Designing a nanobody against the flagellar protein FlbD

The starting design is a 125-residue nanobody that rests all three of its CDR loops against FlbD, a bacterial flagellar protein. Both structures and outcomes are computed: every effect on binding reflects a model's assessment of the interface rather than a measurement.

Target sequence: MIRLTRLNGKEYVLNALLIESLEATPDTMITLINGKKFVIRESIPEVIHTLKEFYRDINAIKASIIQHTEIEKGGMENG

Starting nanobody: QVQLVETGGGLVQTGGSLRLSCKASGRTDGIIFMGWFRQAPGKERDFVAKIQVILGIPTYADSVKGRFTISRDNASNMVYLLMNNLKPEDTAVYYCAALDIFNLYRRPLGGFAYWGQGTQVTVSS

In silico complex, binder last:
Amino acid sequence: MIRLTRLNGKEYVLNALLIESLEATPDTMITLINGKKFVIRESIPEVIHTLKEFYRDINAIKASIIQHTEIEKGGMENG
Amino acid sequence: QVQLVETGGGLVQTGGSLRLSCKASGRTDGIIFMGWFRQAPGKERDFVAKIQVILGIPTYADSVKGRFTISRDNASNMVYLLMNNLKPEDTAVYYCAALDIFNLYRRPLGGFAYWGQGTQVTVSS
């Protein structure tokens, strides 16, 4: 989940995985997979940075879980 | 950095079916959407379908809804396009495409920046 600020100042908590595209109008407009659109105060660079952190955290969590599971199941076959 | 390879194209009769496959390799951890586009002779490349690689939520062009199904195998970085009830209008070169997080900013072709070589699908009468 990421936190964004609508133009009216209200906070929105959004599942970043639902984001389909970004465009400037002159503020940032987010389009979701379902076609819904939101205009927010954050700039395109700010949103991209937030998304990079979000996806990095998700990937790091997934990689750690998979590696831990494989080590426990793989047992003594490690070279 | 990302390589996409399509397979499964060919010649099929009207009403027939084909399944296209796309294998992604290389630095795929930044890929958030994979999808299919097509280009008929003399026309521009058109969107067909895409899938969000984590959620598995598909999106289809209106012209293929109910006939085409996009799916993804999480373990193999494979994306499939099952095409049923094919029509002559579906004749095109089909391209697998991928969208990186850095390409979410509005761009031509929906921000898809990585492309396969294309596979020909020909639907005959």

Residues are numbered sequentially along each chain, without an antibody numbering scheme. CDR1 touches target Y55 and N59, and its F33 lies against target E20 and I33. CDR2 covers target L17 and L18, and its K50 forms a salt bridge with target E20. CDR3 spans the target's helical I44, I48, L51, K52 and Y55, and makes backbone hydrogen bonds with target strand residue L22. All edits are to the binder, and each variant is built on and compared with the working design, the best so far.

How does R106F affect binding?

Prediction: Binding is about unchanged. In CDR3, R106 makes a backbone hydrogen bond with target L22 and a salt bridge with target E23. Phenylalanine keeps no steady contact, but binder R107 now pairs with E23, which may compensate. The edit is not kept.

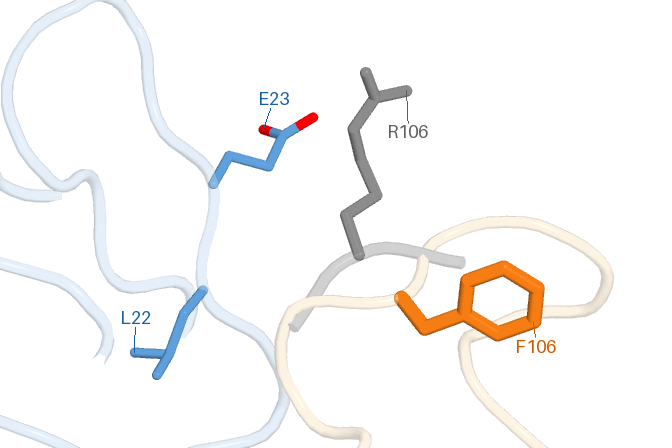
R106F beside target L22 and E23, with the old side chain gray, the new one orange and target residues blue. Throughout, dashed lines are the polar contacts of just the one model drawn; some don't hold up in repeat predictions, and the text doesn't count them.

Is Y105W an improvement?

Prediction: No; binding is neither better nor worse. This CDR3 tyrosine touches target E23 and I44, whereas the larger tryptophan lies against the hydrophobic L22, I44 and I48. Binder Q52 meanwhile loses contact with target I33. The exchange appears to balance out, and the starting design stays.

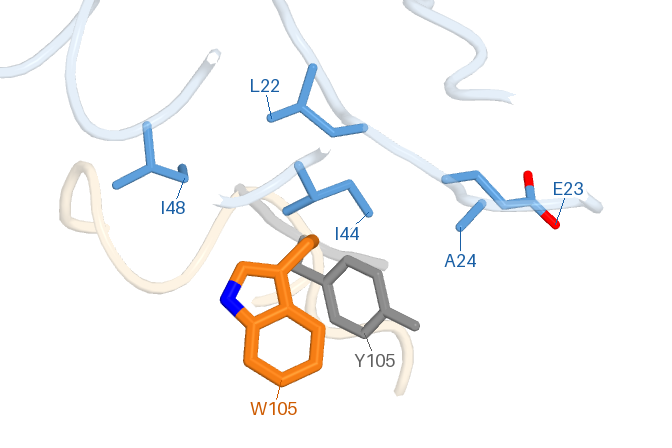
Y105W among target L22, E23, I44 and I48.

Does I32V+L55F+F102W+Y105R help, hurt or make no difference?

Prediction: It hurts greatly. These edits span all three loops, altering contacts with target Y55 (binder I32), L17 and L18 (binder L55), I48 and K52 (binder F102), and E23 and I44 (binder Y105). The model cannot place the variant reliably, so there are no new contacts to inspect, and no single edit can be blamed.

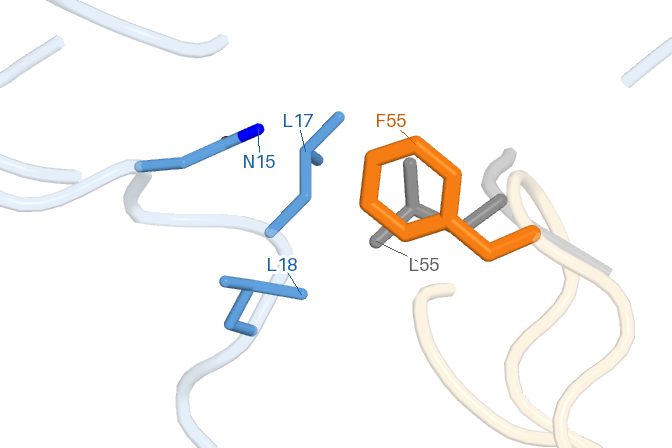
L55F near target N15, L17 and L18.

Is binding better after F33L+I54V, or not?

Prediction: Not better; it is worse. Binder F33 rests on target E20 and I33, and binder I54 on target L17 and I58. Both replacements are smaller and could leave these surfaces less well covered, though no dependable structure emerges to confirm it.

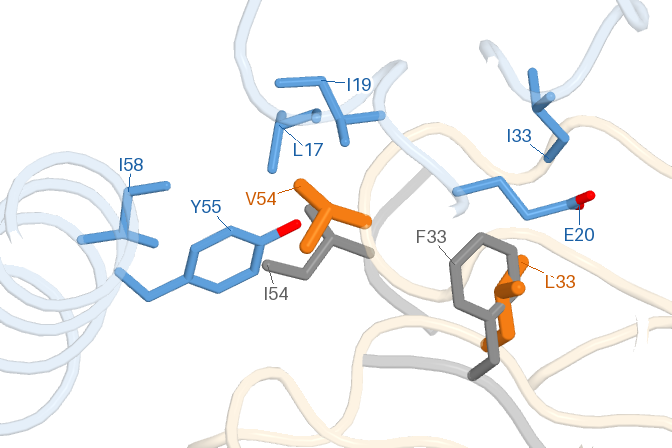
I54V and F33L near target L17, E20, I33 and I58.

What does D29Y+K50F+L55E+T59S do to binding?

Prediction: Binding is severely impaired, and the placement is uncertain. Binder D29 has a backbone hydrogen bond to target N59, and binder T59 only grazes target I33. K50F removes the charge that pairs with target E20, while L55E brings a charge to the hydrophobic target L17 and L18. Either could be costly, but their effects cannot be separated.

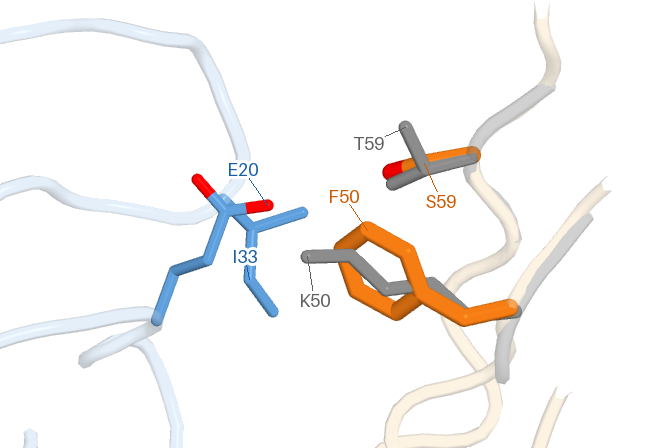
K50F and T59S near target E20 and I33, with the variant laid onto the earlier design's pose.

Does L55Y improve on the working design?

Prediction: No, it is a regression. Binder L55 in CDR2 nestles against target L17 and L18, leucine against leucines. With tyrosine the model finds no convincing arrangement, suggesting that a longer, rigid ring with a polar tip suits this patch less well.

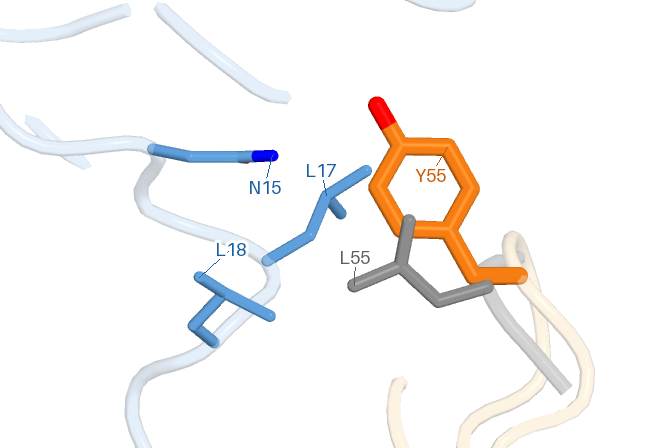
L55Y near target N15, L17 and L18.

Is Q52L helpful, harmful or neutral?

Prediction: Harmful. Binder Q52 in CDR2 touches target L17 and I33, and hydrogen bonds to both the L17 backbone and target Y55. Leucine is similar in size but its side chain can form neither bond. That probably explains the setback, although the variant's position is unresolved.

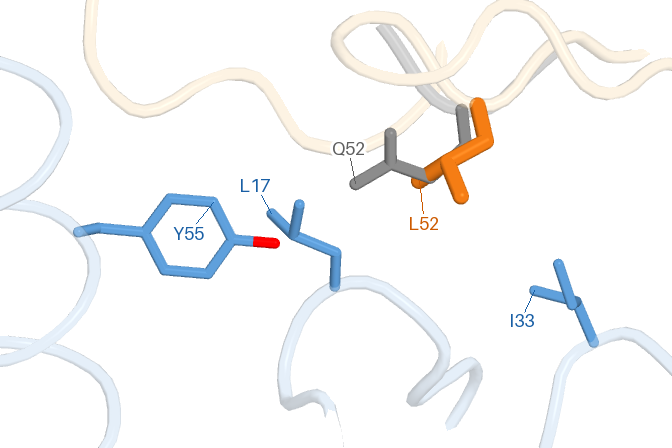
Q52L among target L17, I33 and Y55.

Does D29S+F33L+L55M+R106T leave binding better, or not?

Prediction: It leaves binding worse. The original residues contact target N59, E20 and I33, L17 and L18, and L22 and E23, respectively, and the variant has no trustworthy placement. F33L has now appeared in two predicted setbacks, which casts suspicion on losing the ring without isolating it.

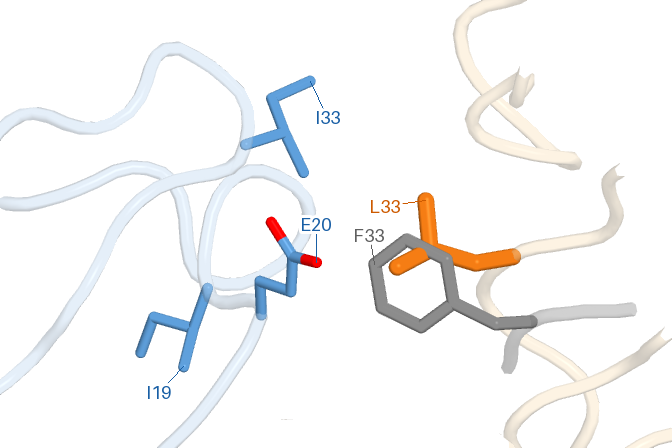
F33L near target I19, E20 and I33.

How does binding respond to F33K+R106E?

Prediction: It is impaired. Lysine at binder 33 might pair with target E20, but it gives up the aromatic face against target I33. Glutamate at binder 106 turns an attraction to target E23 into a possible repulsion. Without a reliable structure both explanations remain tentative, and the starting design is still the working design.

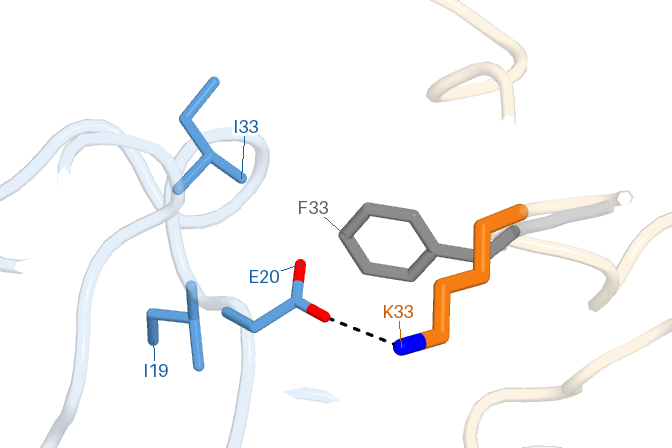
F33K near target I19, E20 and I33.

Does I32V+I54K represent an improvement?

Prediction: Yes, an improvement. Valine at binder 32 keeps isoleucine's contact with target Y55. At binder 54, isoleucine touches target L17 and I58, whereas lysine lies along L17 and Y55 and hydrogen bonds to N59. Binder L104 loses its contact with target E20.

Lysine's carbon chain can cover hydrophobic surface while its tip reaches a polar partner, a plausible source of the gain, though neither edit is tested alone. Both enter the working design.

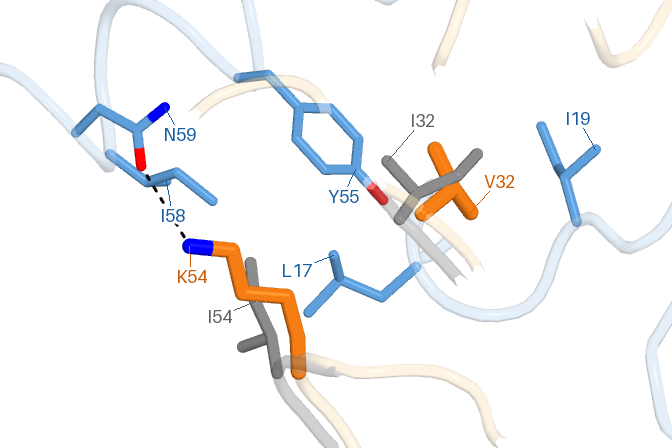
I54K and I32V near target L17, Y55, I58 and N59.

Does G30I+K54P+L104A+R106K help, hurt or do neither?

Prediction: It hurts badly, leaving no credible placement. Binder G30 has no steady contact, and R106 now rests on target S21. Proline at binder 54 cannot make lysine's hydrogen bond to target N59 and may distort CDR2. Alanine at binder 104 removes most of a side chain lying on target L22. Any of the four could contribute.

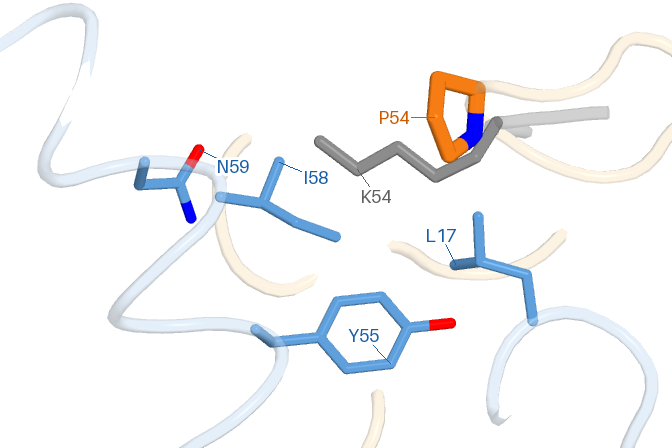
K54P near target L17, Y55, I58 and N59.

Is binding better with K50H, or not?

Prediction: No, it is far worse, and the model no longer settles on a binding arrangement. Binder K50 lies against target E20 and forms a salt bridge with it. Histidine is shorter and mostly uncharged at neutral pH, so this single edit suggests that the interface depends on lysine's reach and charge.

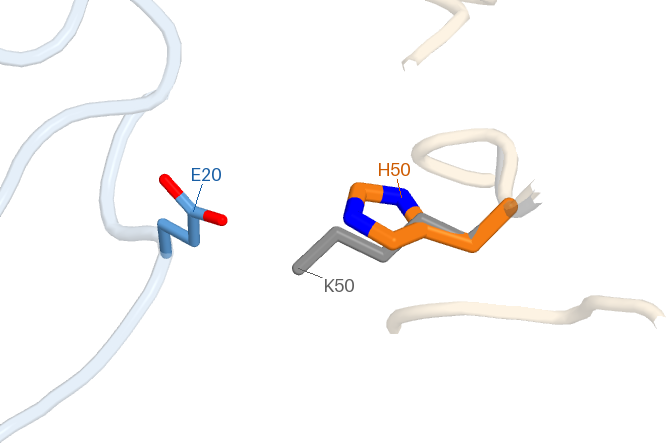
K50H beside target E20, with the variant laid onto the earlier design's pose.

What is the binding outcome of K50Y+I57L?

Prediction: Greatly impaired binding, with no dependable structure. Binder I57 only brushes target I33, and leucine is a mild substitute. Tyrosine at binder 50 has length but no positive charge for target E20. The lost salt bridge is the likelier cause, consistent with the histidine and phenylalanine variants.

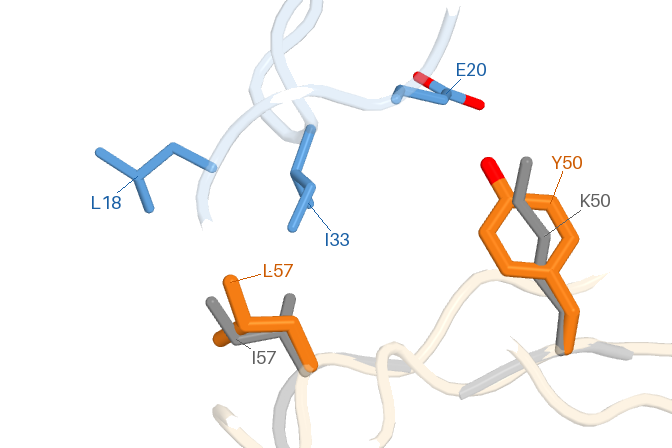
K50Y and I57L near target L18, E20 and I33, with the variant laid onto the earlier design's pose.

Is G30Y an improvement on the working design?

Prediction: Yes, a large one. Glycine at this CDR1 position has no side chain and no steady hold on the target. Tyrosine settles against K52 and Y55 on the target helix, where a ring can meet both lysine's carbon chain and another aromatic. It appears to fill unused space without sacrificing a contact, and the edit is carried forward.

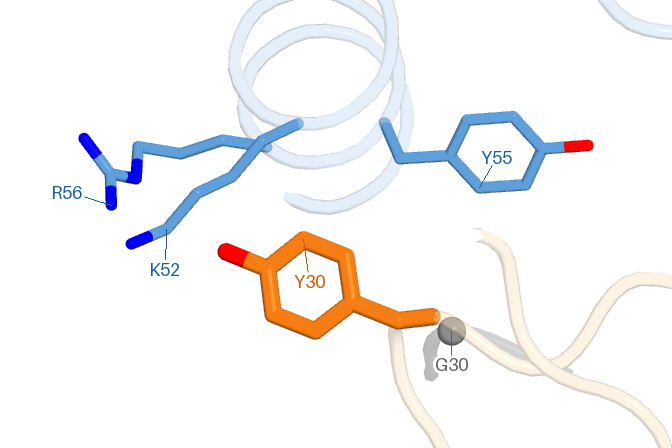
G30Y against target K52, Y55 and R56.

Is K54E+F102W+Y105P+R106L helpful, harmful or neutral?

Prediction: Helpful. Glutamate at binder 54 keeps contact with target L17 and I58, gives up Y55 and the N59 hydrogen bond, and gains a salt bridge with target K62. In CDR3, W102 covers target I48 and K52 as phenylalanine did, and P105 retains target L22 and I44 but loses I48. Position 106 has no steady contact before or after, while binder L104 picks up target I19.

The salt bridge may help, and proline may stiffen the loop, but credit belongs to the group. All four edits join the working design.

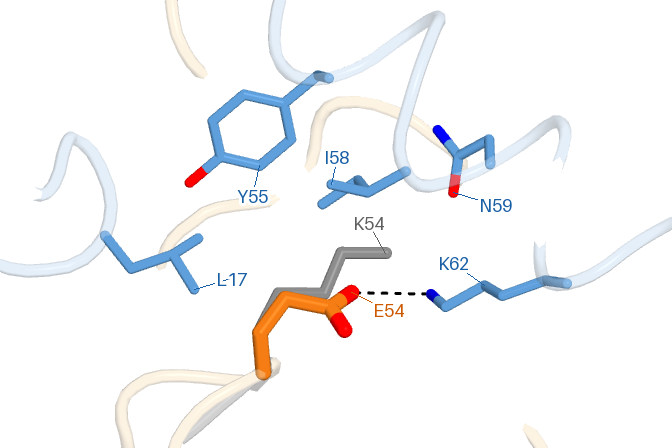
K54E among target L17, Y55, I58, N59 and K62.

Is binding better after Y30R+F33Y+L55I+L104F, or not?

Prediction: It is much worse. Arginine replaces the binder ring lying on target K52 and Y55, bringing like charges together. F33Y adds a hydroxyl near target E20 and I33, L55I changes the branching against target L17, and L104F may crowd target I19 and L22. With the placement uncertain, these remain possibilities.

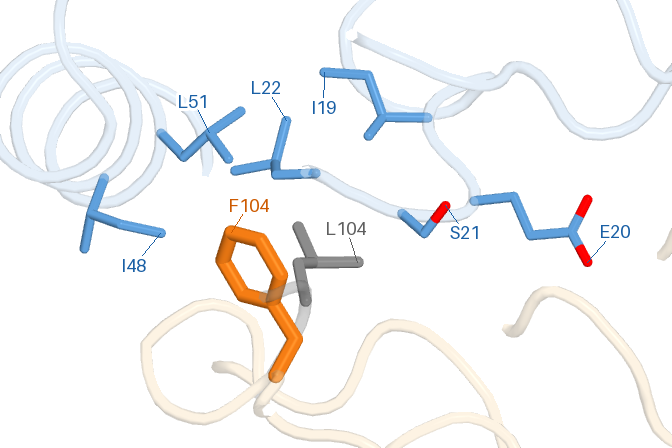
L104F near target I19, L22, I48 and L51, with the variant laid onto the earlier design's pose.

How does D29A+Y30F+V32I+P105Y change binding?

Prediction: Binding is impaired. Binder A29 loses the backbone hydrogen bond to target N59 and only skims it and Y55. F30 keeps target K52 and Y55, I32 sits more firmly on Y55, and Y105 trades target L22 for I48 while keeping I44. Elsewhere, binder R107 gains a hydrogen bond to the target L22 backbone, but binder Q52 and E54 lose packing against target L17 and I58, respectively. The losses may outweigh the gains, and the variant is set aside.

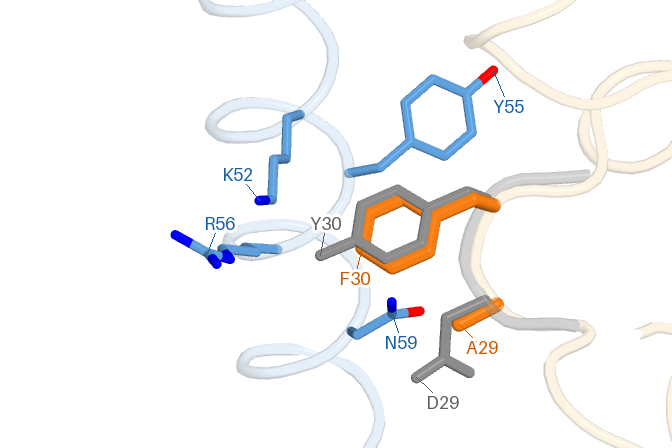
Y30F and D29A near target K52, Y55, R56 and N59.

The best design carries G30Y+I32V+I54E+F102W+Y105P+R106L. It is predicted to bind far better than the start, with a confidently modelled interface.

Final nanobody: QVQLVETGGGLVQTGGSLRLSCKASGRTDYIVFMGWFRQAPGKERDFVAKIQVELGIPTYADSVKGRFTISRDNASNMVYLLMNNLKPEDTAVYYCAALDIWNLPLRPLGGFAYWGQGTQVTVSS

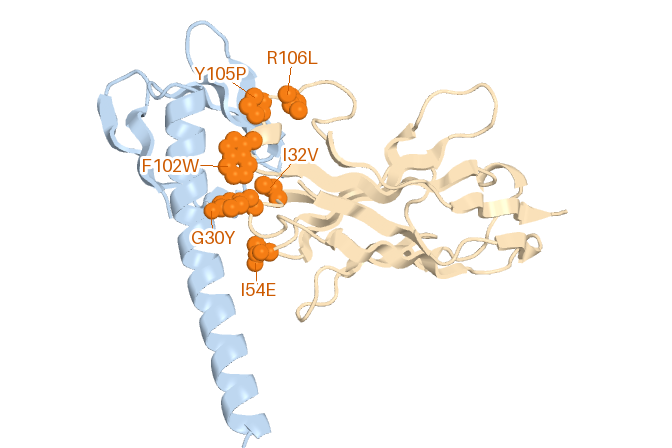
The final complex, with the target pale blue, the binder pale orange and side chains that differ from the start as orange spheres.

What does FlbD want from a binder? The predictions favor an aromatic ring at binder 30 against target K52 and Y55, lysine at binder 50 opposite target E20, and glutamine at binder 52 to hydrogen bond with the target L17 backbone. Leucine suits binder 55, against target L17. At binder 54, lysine and glutamate both feature in predicted gains, suggesting a side chain that covers target L17 and reaches a polar partner, N59 or K62.

In CDR3, the favored design has hydrophobic I101, W102, L104 and P105 covering the target helices and L22, with a backbone hydrogen bond from L104 to L22. Positions 105 and 106 appear comparatively tolerant. The predictions argue against removing the charge at binder 50, the hydrogen bonding at 52, or putting a ring at 55. Keeping binder D29, F33 and L104 also looks prudent, though these were changed only alongside other edits.